# Reshaping a minibinder against a thioesterase

An aspartate juts from a helix of this actinomycete thioesterase, a charged hydrogen-bond acceptor beside a largely nonpolar patch. The starting design, a 73-residue minibinder, met it with a serine-rich loop, laid its sheet across the helix and paired its fourth strand with a target strand.

Target sequence: MTIDEVSSVSLRVMPTDLDVYNHMNNGVFLTLMDLGRYDQGLRTGIWQIWNKKGWYPIVVNSTISYRKSLEPWQKFDLETKVVGWDDIAVYIEQRFVRNGEIYAKAIMRGRFLKRSWGTLTPQEVMDGSGGWPGDRPELPKWIARWAKDTALPKGKEPAPSTWD

Starting binder: SKFVPADFGTSSGADSNYIRKESDDVLVLAFVFKMEDGKVKVYLIRYNEDTREAVLTSKTFKNEEEAKAFLDS

Folding the sequences together gives this model.
């Protein structure tokens, strides 16, 4: 598949005999979304390219909206789509879908690092990964505002904990 | 064969992650979380690459040594 397509994984959460949950907790949603992005990387072939180059992604911010509970044993689809990028980060939308209905939706803000040292821009990654098919998507304005309004100082900068 | 460390960018905050290829079409992903009481929770995702179907289960171990023994087995 190409990187501009929506990927989908069919999922089911099964409790163990010792662990019974009424519905999925937030950690399970996050863990399943990690699989969704991993699957997208498998289907597009980007993991082989990035491993050879010594590149890896990190998730630096996310926003998640939970609409309906997902119960153990329920079957649902996890959809994953790259919705755009700016000069610094890539943005990936993920949706938990059952019977055509969104149960949860997230935006993941990702950055790229080199194992050797340093950061990469999304454009550098795209250029080294075979490029984006067709026109660059327009990043939705609310995502750009969200990224700006929720940004924290970089790790080398002061980030004092104050309430005023 | 064996679980090997994996680096694919996680939102979950797992302390470590691993992948094991069980067969030509089946991968197992392990997400390891150290808990405050010293227990270790491991989420296991068995993923079939051909059918695109995944099943998540979990195991809780009383310490890191037992979790490591499980991952090494």

All structures and outcomes here were predicted by a model, and none was tested experimentally. Each mutant was made from the best binder so far, called the reference, and compared with it.

## 1. Phe8Asp, Gly9Ser and Ile45Asn

In the binder's loop, Phe8 lay against target Tyr38 and Trp47, and Gly9's backbone hydrogen-bonded to Arg37. Ile45, on strand 3, covered target Thr31 and Leu35.

The changes rendered the binder less potent in the prediction. Asp8 lost the aromatic partners, Ser9 met target Pro57, and Asn45 bonded to target Thr31's backbone. Lost nonpolar packing was a plausible cause, though no change was isolated.

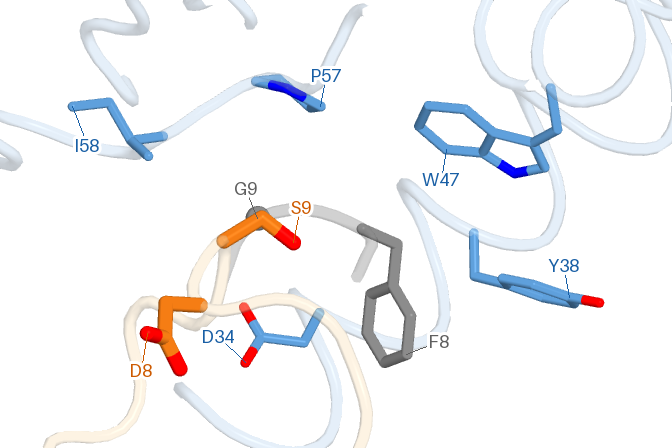
Gly9Ser and Phe8Asp (old side chains gray, new orange) near target Tyr38, Trp47 and Pro57 (blue). These views use one predicted model apiece and draw its polar contacts as dashes; the description keeps to bonds found in a majority of the models.

## 2. Arg52His

Binder Arg52, on strand 4, paired its backbone with target Ser10 and rested against the likewise positive Arg43.

According to the model, this change likely enhanced binding, and the mutant became the reference. His52 kept the pairing and hydrogen-bonded to target Asp39 and Arg43. A mostly neutral ring, able to donate and accept hydrogen bonds, probably suited both charges while relieving repulsion.

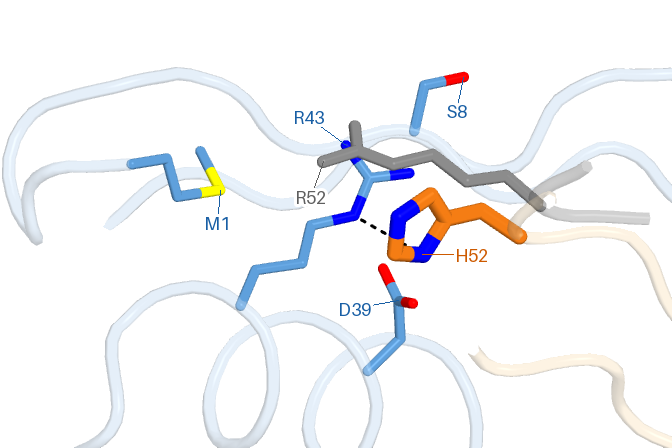
Arg52His beside target Asp39 and Arg43.

## 3. Tyr43Asn

On strand 3, binder Tyr43 touched target Val28 and Thr31.

The takeaway was that predicted binding held steady, so Tyr43 stayed. Asn43 hydrogen-bonded to target Thr31, perhaps offsetting the lost packing.

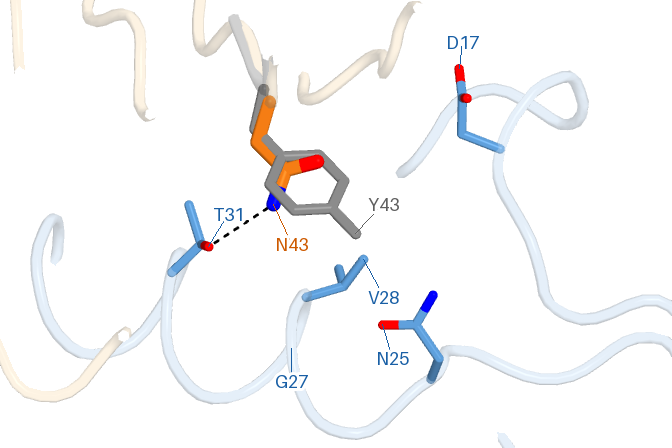
Tyr43Asn near target Val28 and Thr31.

## 4. Asp7Ala, Ala54Pro and Thr57Asn

Binder Asp7 formed a salt bridge from the loop to target Arg115. On strand 4, Ala54 paired with target Ser10 and Arg12, and Thr57 touched target Met14.

The reference remained by far the better predicted binder. The mutant could not be placed reliably on the target. Proline lacks an amide hydrogen and may have broken the strand pairing, although the other changes could have contributed.

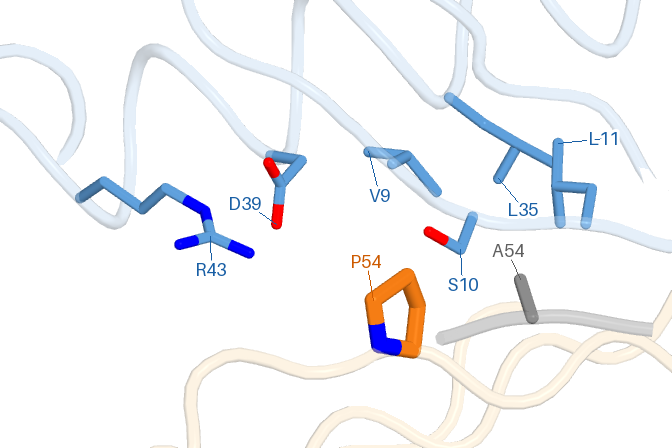
Ala54Pro near target Val9, Ser10 and Leu11.

## 5. Gly9Glu, Tyr47Met and Ala54Gly

Binder Gly9 bonded to target Arg37, and Ala54 paired with the target strand. Tyr47, on strand 3, touched target Leu35, Tyr38 and Leu42 and hydrogen-bonded to Asp39.

With these changes, the modelled hold loosened greatly. Glu9 formed a salt bridge with target Arg37 but approached the negative Asp34. Met47 covered less surface and lost the hydrogen bond, while Gly54 stayed paired. Repulsion, thinner packing and a floppier strand were all possible causes.

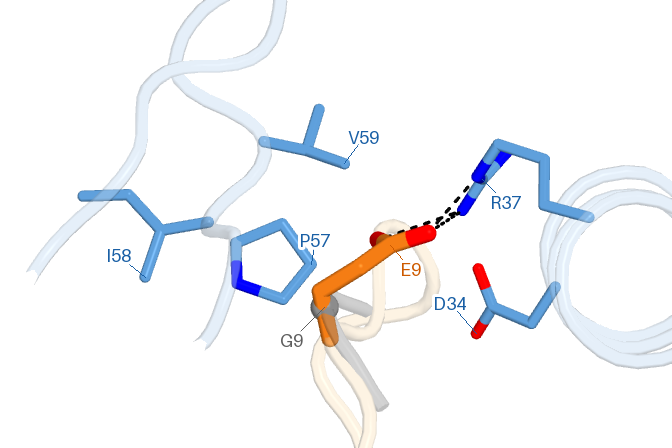
Gly9Glu near target Asp34, Arg37, Pro57 and Ile58.

## 6. Thr10Met, Lys41Tyr and Ala54Tyr

The binder's loop residue Thr10 touched target Asp34, Lys41 on strand 3 formed a salt bridge with target Asp17, and Ala54 sat in the paired strand.

This combination left the binder far less potent in the prediction, with no dependable bound arrangement. Tyrosine may have been too bulky for position 54, but no contacts were available to support that.

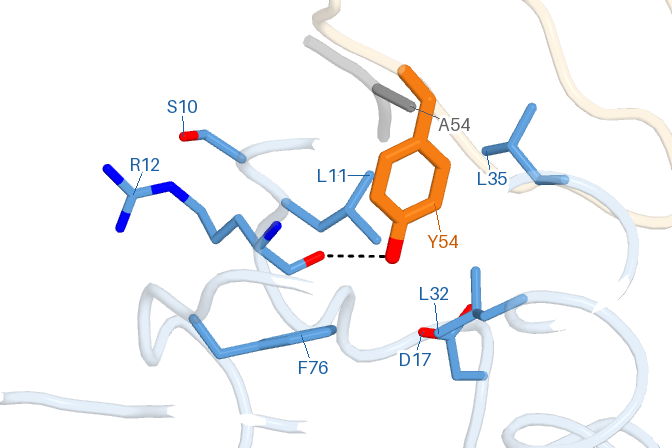
Ala54Tyr near target Leu11, Leu32 and Leu35.

## 7. Leu56Met

Binder Leu56, on strand 4, paired with target Arg12 and Met14 and nestled among Val13, Val28 and Leu32.

By the model's account, the change likely had no effect on binding, and it was set aside. Met56 stayed paired and traded target Val28 for Thr31, suggesting that either nonpolar side chain fitted.

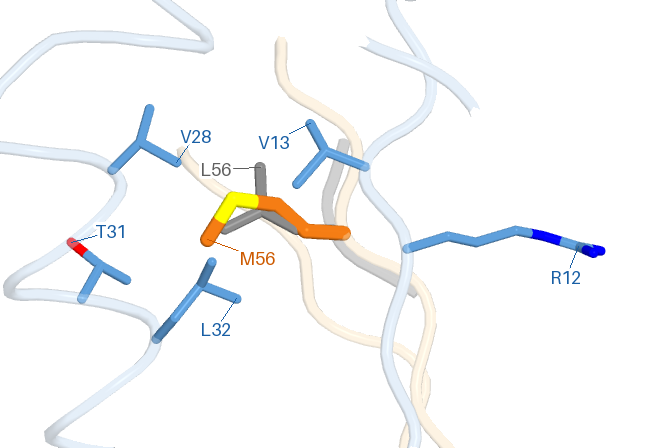
Leu56Met among target Val13, Val28, Thr31 and Leu32.

## 8. Thr10Ser

Binder Thr10 leaned on target Asp34.

The upshot was unchanged predicted binding, and the reference stood. Ser10 hydrogen-bonded to that aspartate, apparently an even exchange for the packing.

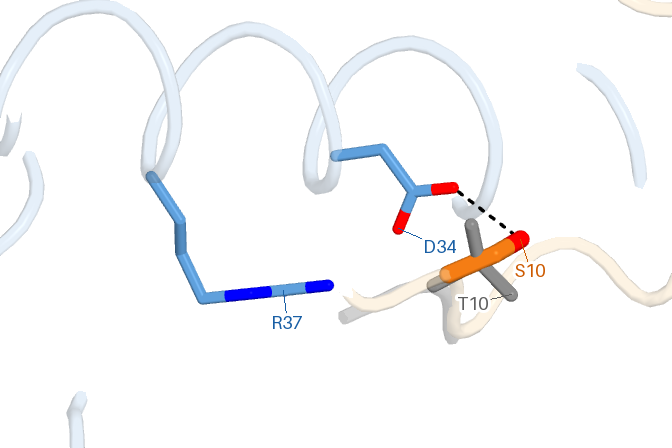
Thr10Ser near target Asp34 and Arg37.

## 9. Ser12Ala, Phe31Trp and Leu56Met

The binder's loop residue Ser12 touched target Leu30 and Thr31 and hydrogen-bonded to Asp34. Phe31, on strand 2, covered target Thr31 and Asp34, while Leu56 filled its nonpolar niche.

With these changes, the reference was outperformed in the model, and all three were carried forward. Ala12 kept its packing but gave up bonding to target Asp34, which gained a hydrogen bond from Trp31. Met56 added contact with target Thr31. Since Leu56Met alone had been neutral, the gain probably involved the other changes, perhaps through tryptophan's ability to both pack and donate a hydrogen bond.

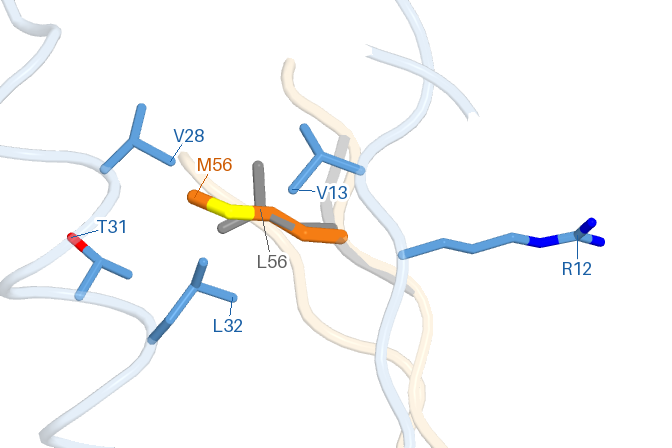
Leu56Met with target Val13, Val28, Thr31 and Leu32.

## 10. Phe8Leu

Binder Phe8 now touched target Asp34, Tyr38 and Trp47.

With leucine present, the computed grip held, and the reference stayed. Of those partners Leu8 kept only Tyr38, so a smaller nonpolar group seemed sufficient.

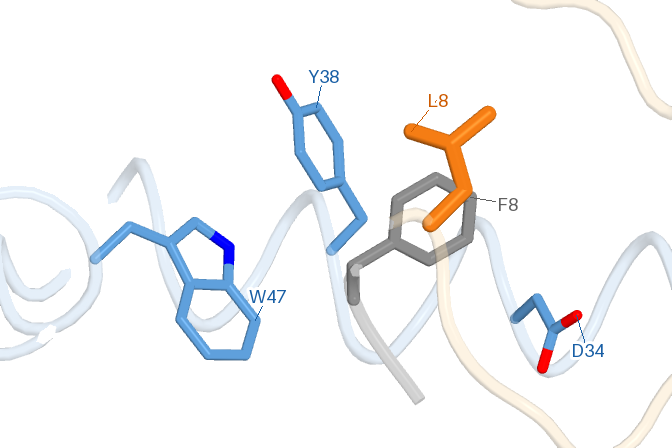
Phe8Leu near target Asp34, Tyr38 and Trp47.

## 11. Lys59Arg

Binder Lys59, on strand 4, had no lasting contact with the target.

The change left the binder about equally potent in the prediction and was not kept. Arg59 only grazed target Asp17, probably too lightly to matter.

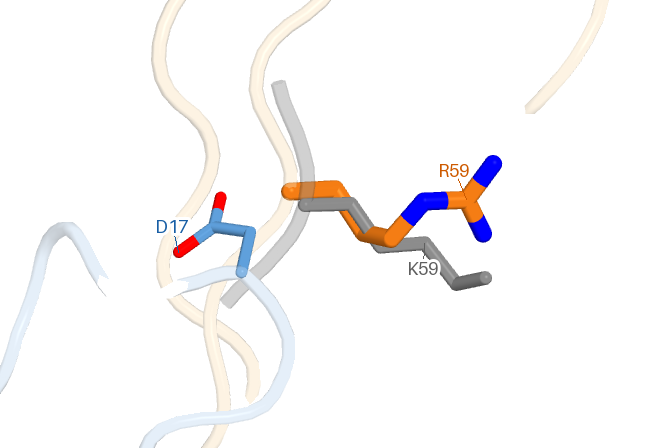
Lys59Arg near target Asp17.

## 12. Trp31Ser, Val55Arg and Met56Arg

Binder Trp31 engaged target Thr31 and Asp34. On strand 4, Val55 touched target Arg12 and Met14, and Met56 paired with their backbones.

The model indicated that these changes likely diminished binding sharply. Ser31 lost contact, and Arg55 merely brushed target Met14. Arg56 gained a salt bridge to target Asp17 but lost the strand pairing. Removing the large ring and putting charge into a nonpolar niche could both have been costly.

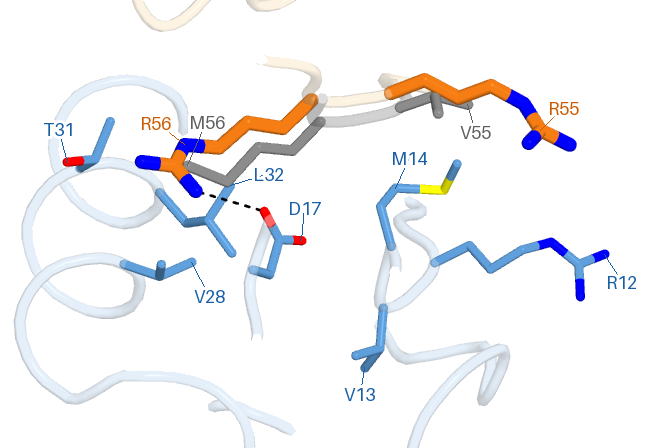
Met56Arg and Val55Arg near target Arg12, Met14, Asp17 and Leu32.

## 13. Glu49Lys, Thr57Val and Ser58Thr

Binder Glu49, in a loop, touched target Leu42. On strand 4, Thr57 met target Met14, and Ser58 skimmed target Thr16.

On balance, predicted binding held steady, and the changes were dropped. Lys49 and Val57 kept the old contacts, Val57 also reached target Thr16, and Thr58's backbone bonded to it. These peripheral gains seemed to add little.

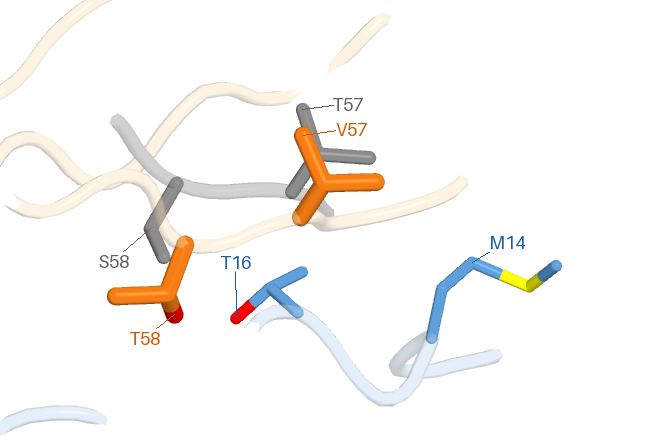
Ser58Thr and Thr57Val beside target Met14 and Thr16.

## 14. Ala12Gln, Lys41Thr and His52Val

Binder Ala12 sat against target Leu30 and Thr31, Lys41 had no persistent partner, and His52 hydrogen-bonded to target Asp39 and Arg43.

The reference was predicted to remain the better binder. Gln12 touched only target Leu30, Thr41 stayed unengaged, and Val52 kept the strand pairing without the side-chain hydrogen bonds. Their loss, or crowding at position 12, may have explained the decline.

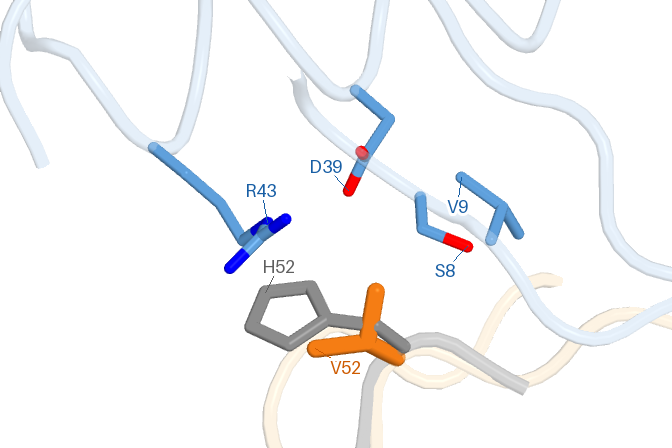
His52Val near target Val9, Asp39 and Arg43.

## 15. Gly9Pro

Binder Gly9 bonded through its backbone to target Arg37.

With proline in place, the expected hold was about the same, so glycine stayed. Pro9 rested on target Trp47 and Pro57, possibly compensating for the lost bond.

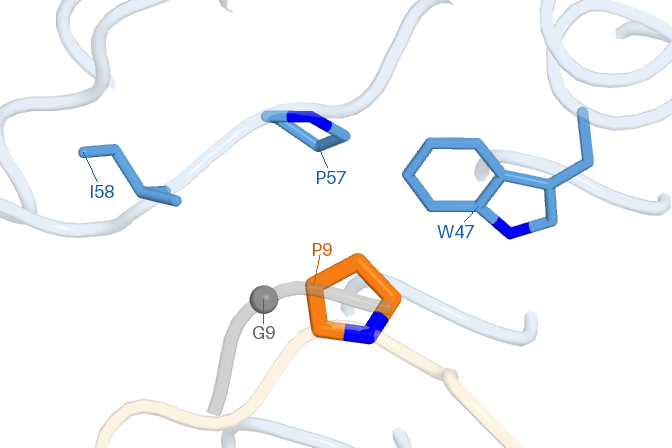
Gly9Pro near target Trp47, Pro57 and Ile58.

## 16. Ala12Leu

Binder Ala12 tucked against target Leu30 and Thr31.

The change made the binder less potent in the model. Leu12 left those partners and scarcely reached target Val59, while binder Gly9 and Ser11 lost hydrogen bonds to target Arg37 and Leu30, respectively. The larger side chain probably displaced the loop.

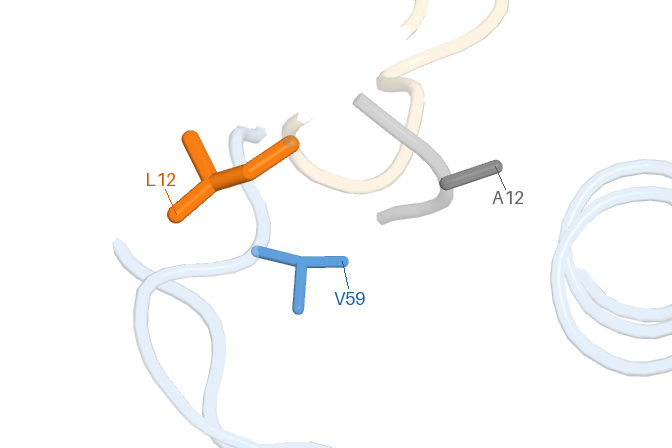
Ala12Leu near target Val59, with the old binder laid onto the new pose.

## 17. Phe8Ile, Leu29Val and Glu49Asp

Binder Phe8 touched target Asp34, Tyr38 and Trp47. Leu29, on strand 2, covered target Leu35 and Tyr38, and Glu49 met target Leu42.

Judging by the model, these changes likely weakened binding greatly. Ile8 kept the aromatic partners, but Val29 and Asp49 fell out of contact. Shortening those side chains was a plausible cause, though their separate effects were unknown.

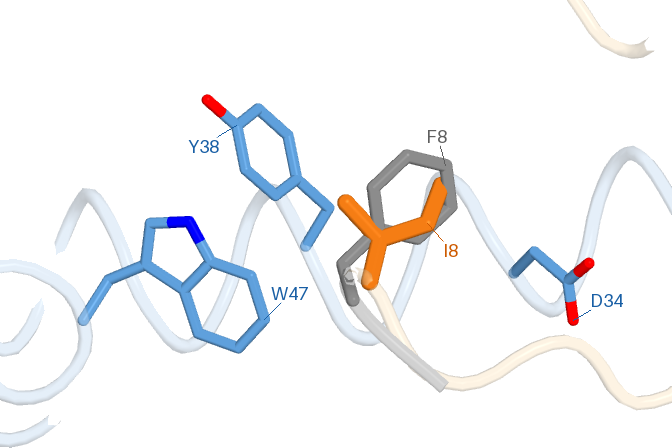
Phe8Ile near target Asp34, Tyr38 and Trp47.

## What this target wanted from a binder

The best design was mutant 9, carrying Ser12Ala, Phe31Trp, Arg52His and Leu56Met. It was predicted to bind far better than the start, with a confidently modelled interface.

Final binder: SKFVPADFGTSAGADSNYIRKESDDVLVLAWVFKMEDGKVKVYLIRYNEDTHEAVMTSKTFKNEEEAKAFLDS

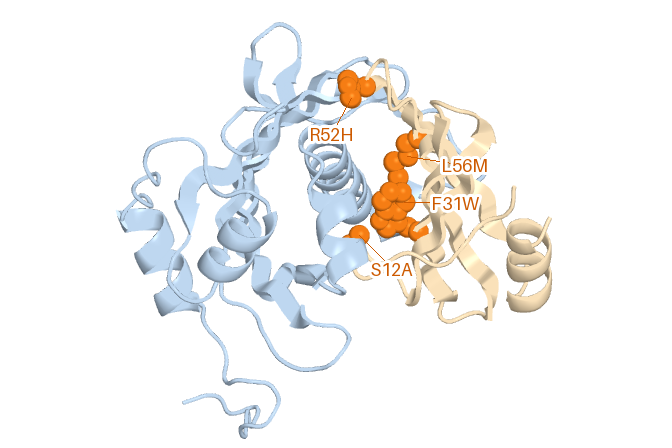
The final complex, with the target pale blue, the binder pale orange and side chains that differ from the start as orange spheres.

The predictions favored an intact pairing of binder positions 52, 54 and 56 with the target strand. Histidine suited position 52, facing target Asp39 and Arg43, and was the only change to help on its own. Alanine remained the choice at 54, while leucine or methionine served at 56.

Around target Asp34, they favored a small residue at binder position 12 together with Trp31, alongside the hydrogen bonds of Ser11, which was never varied. Binder Phe8, Leu29, Ile45 and Tyr47 supplied nonpolar cover for target Leu35 and Tyr38, with leucine also acceptable at 8.

The predictions argued against bulk at binder position 12 and arginine at 52. Less certainly, because these changes came in groups, they disfavored proline, glycine or tyrosine at 54, arginine at 55 and 56, and smaller or more polar side chains at 29, 31, 45 and 47.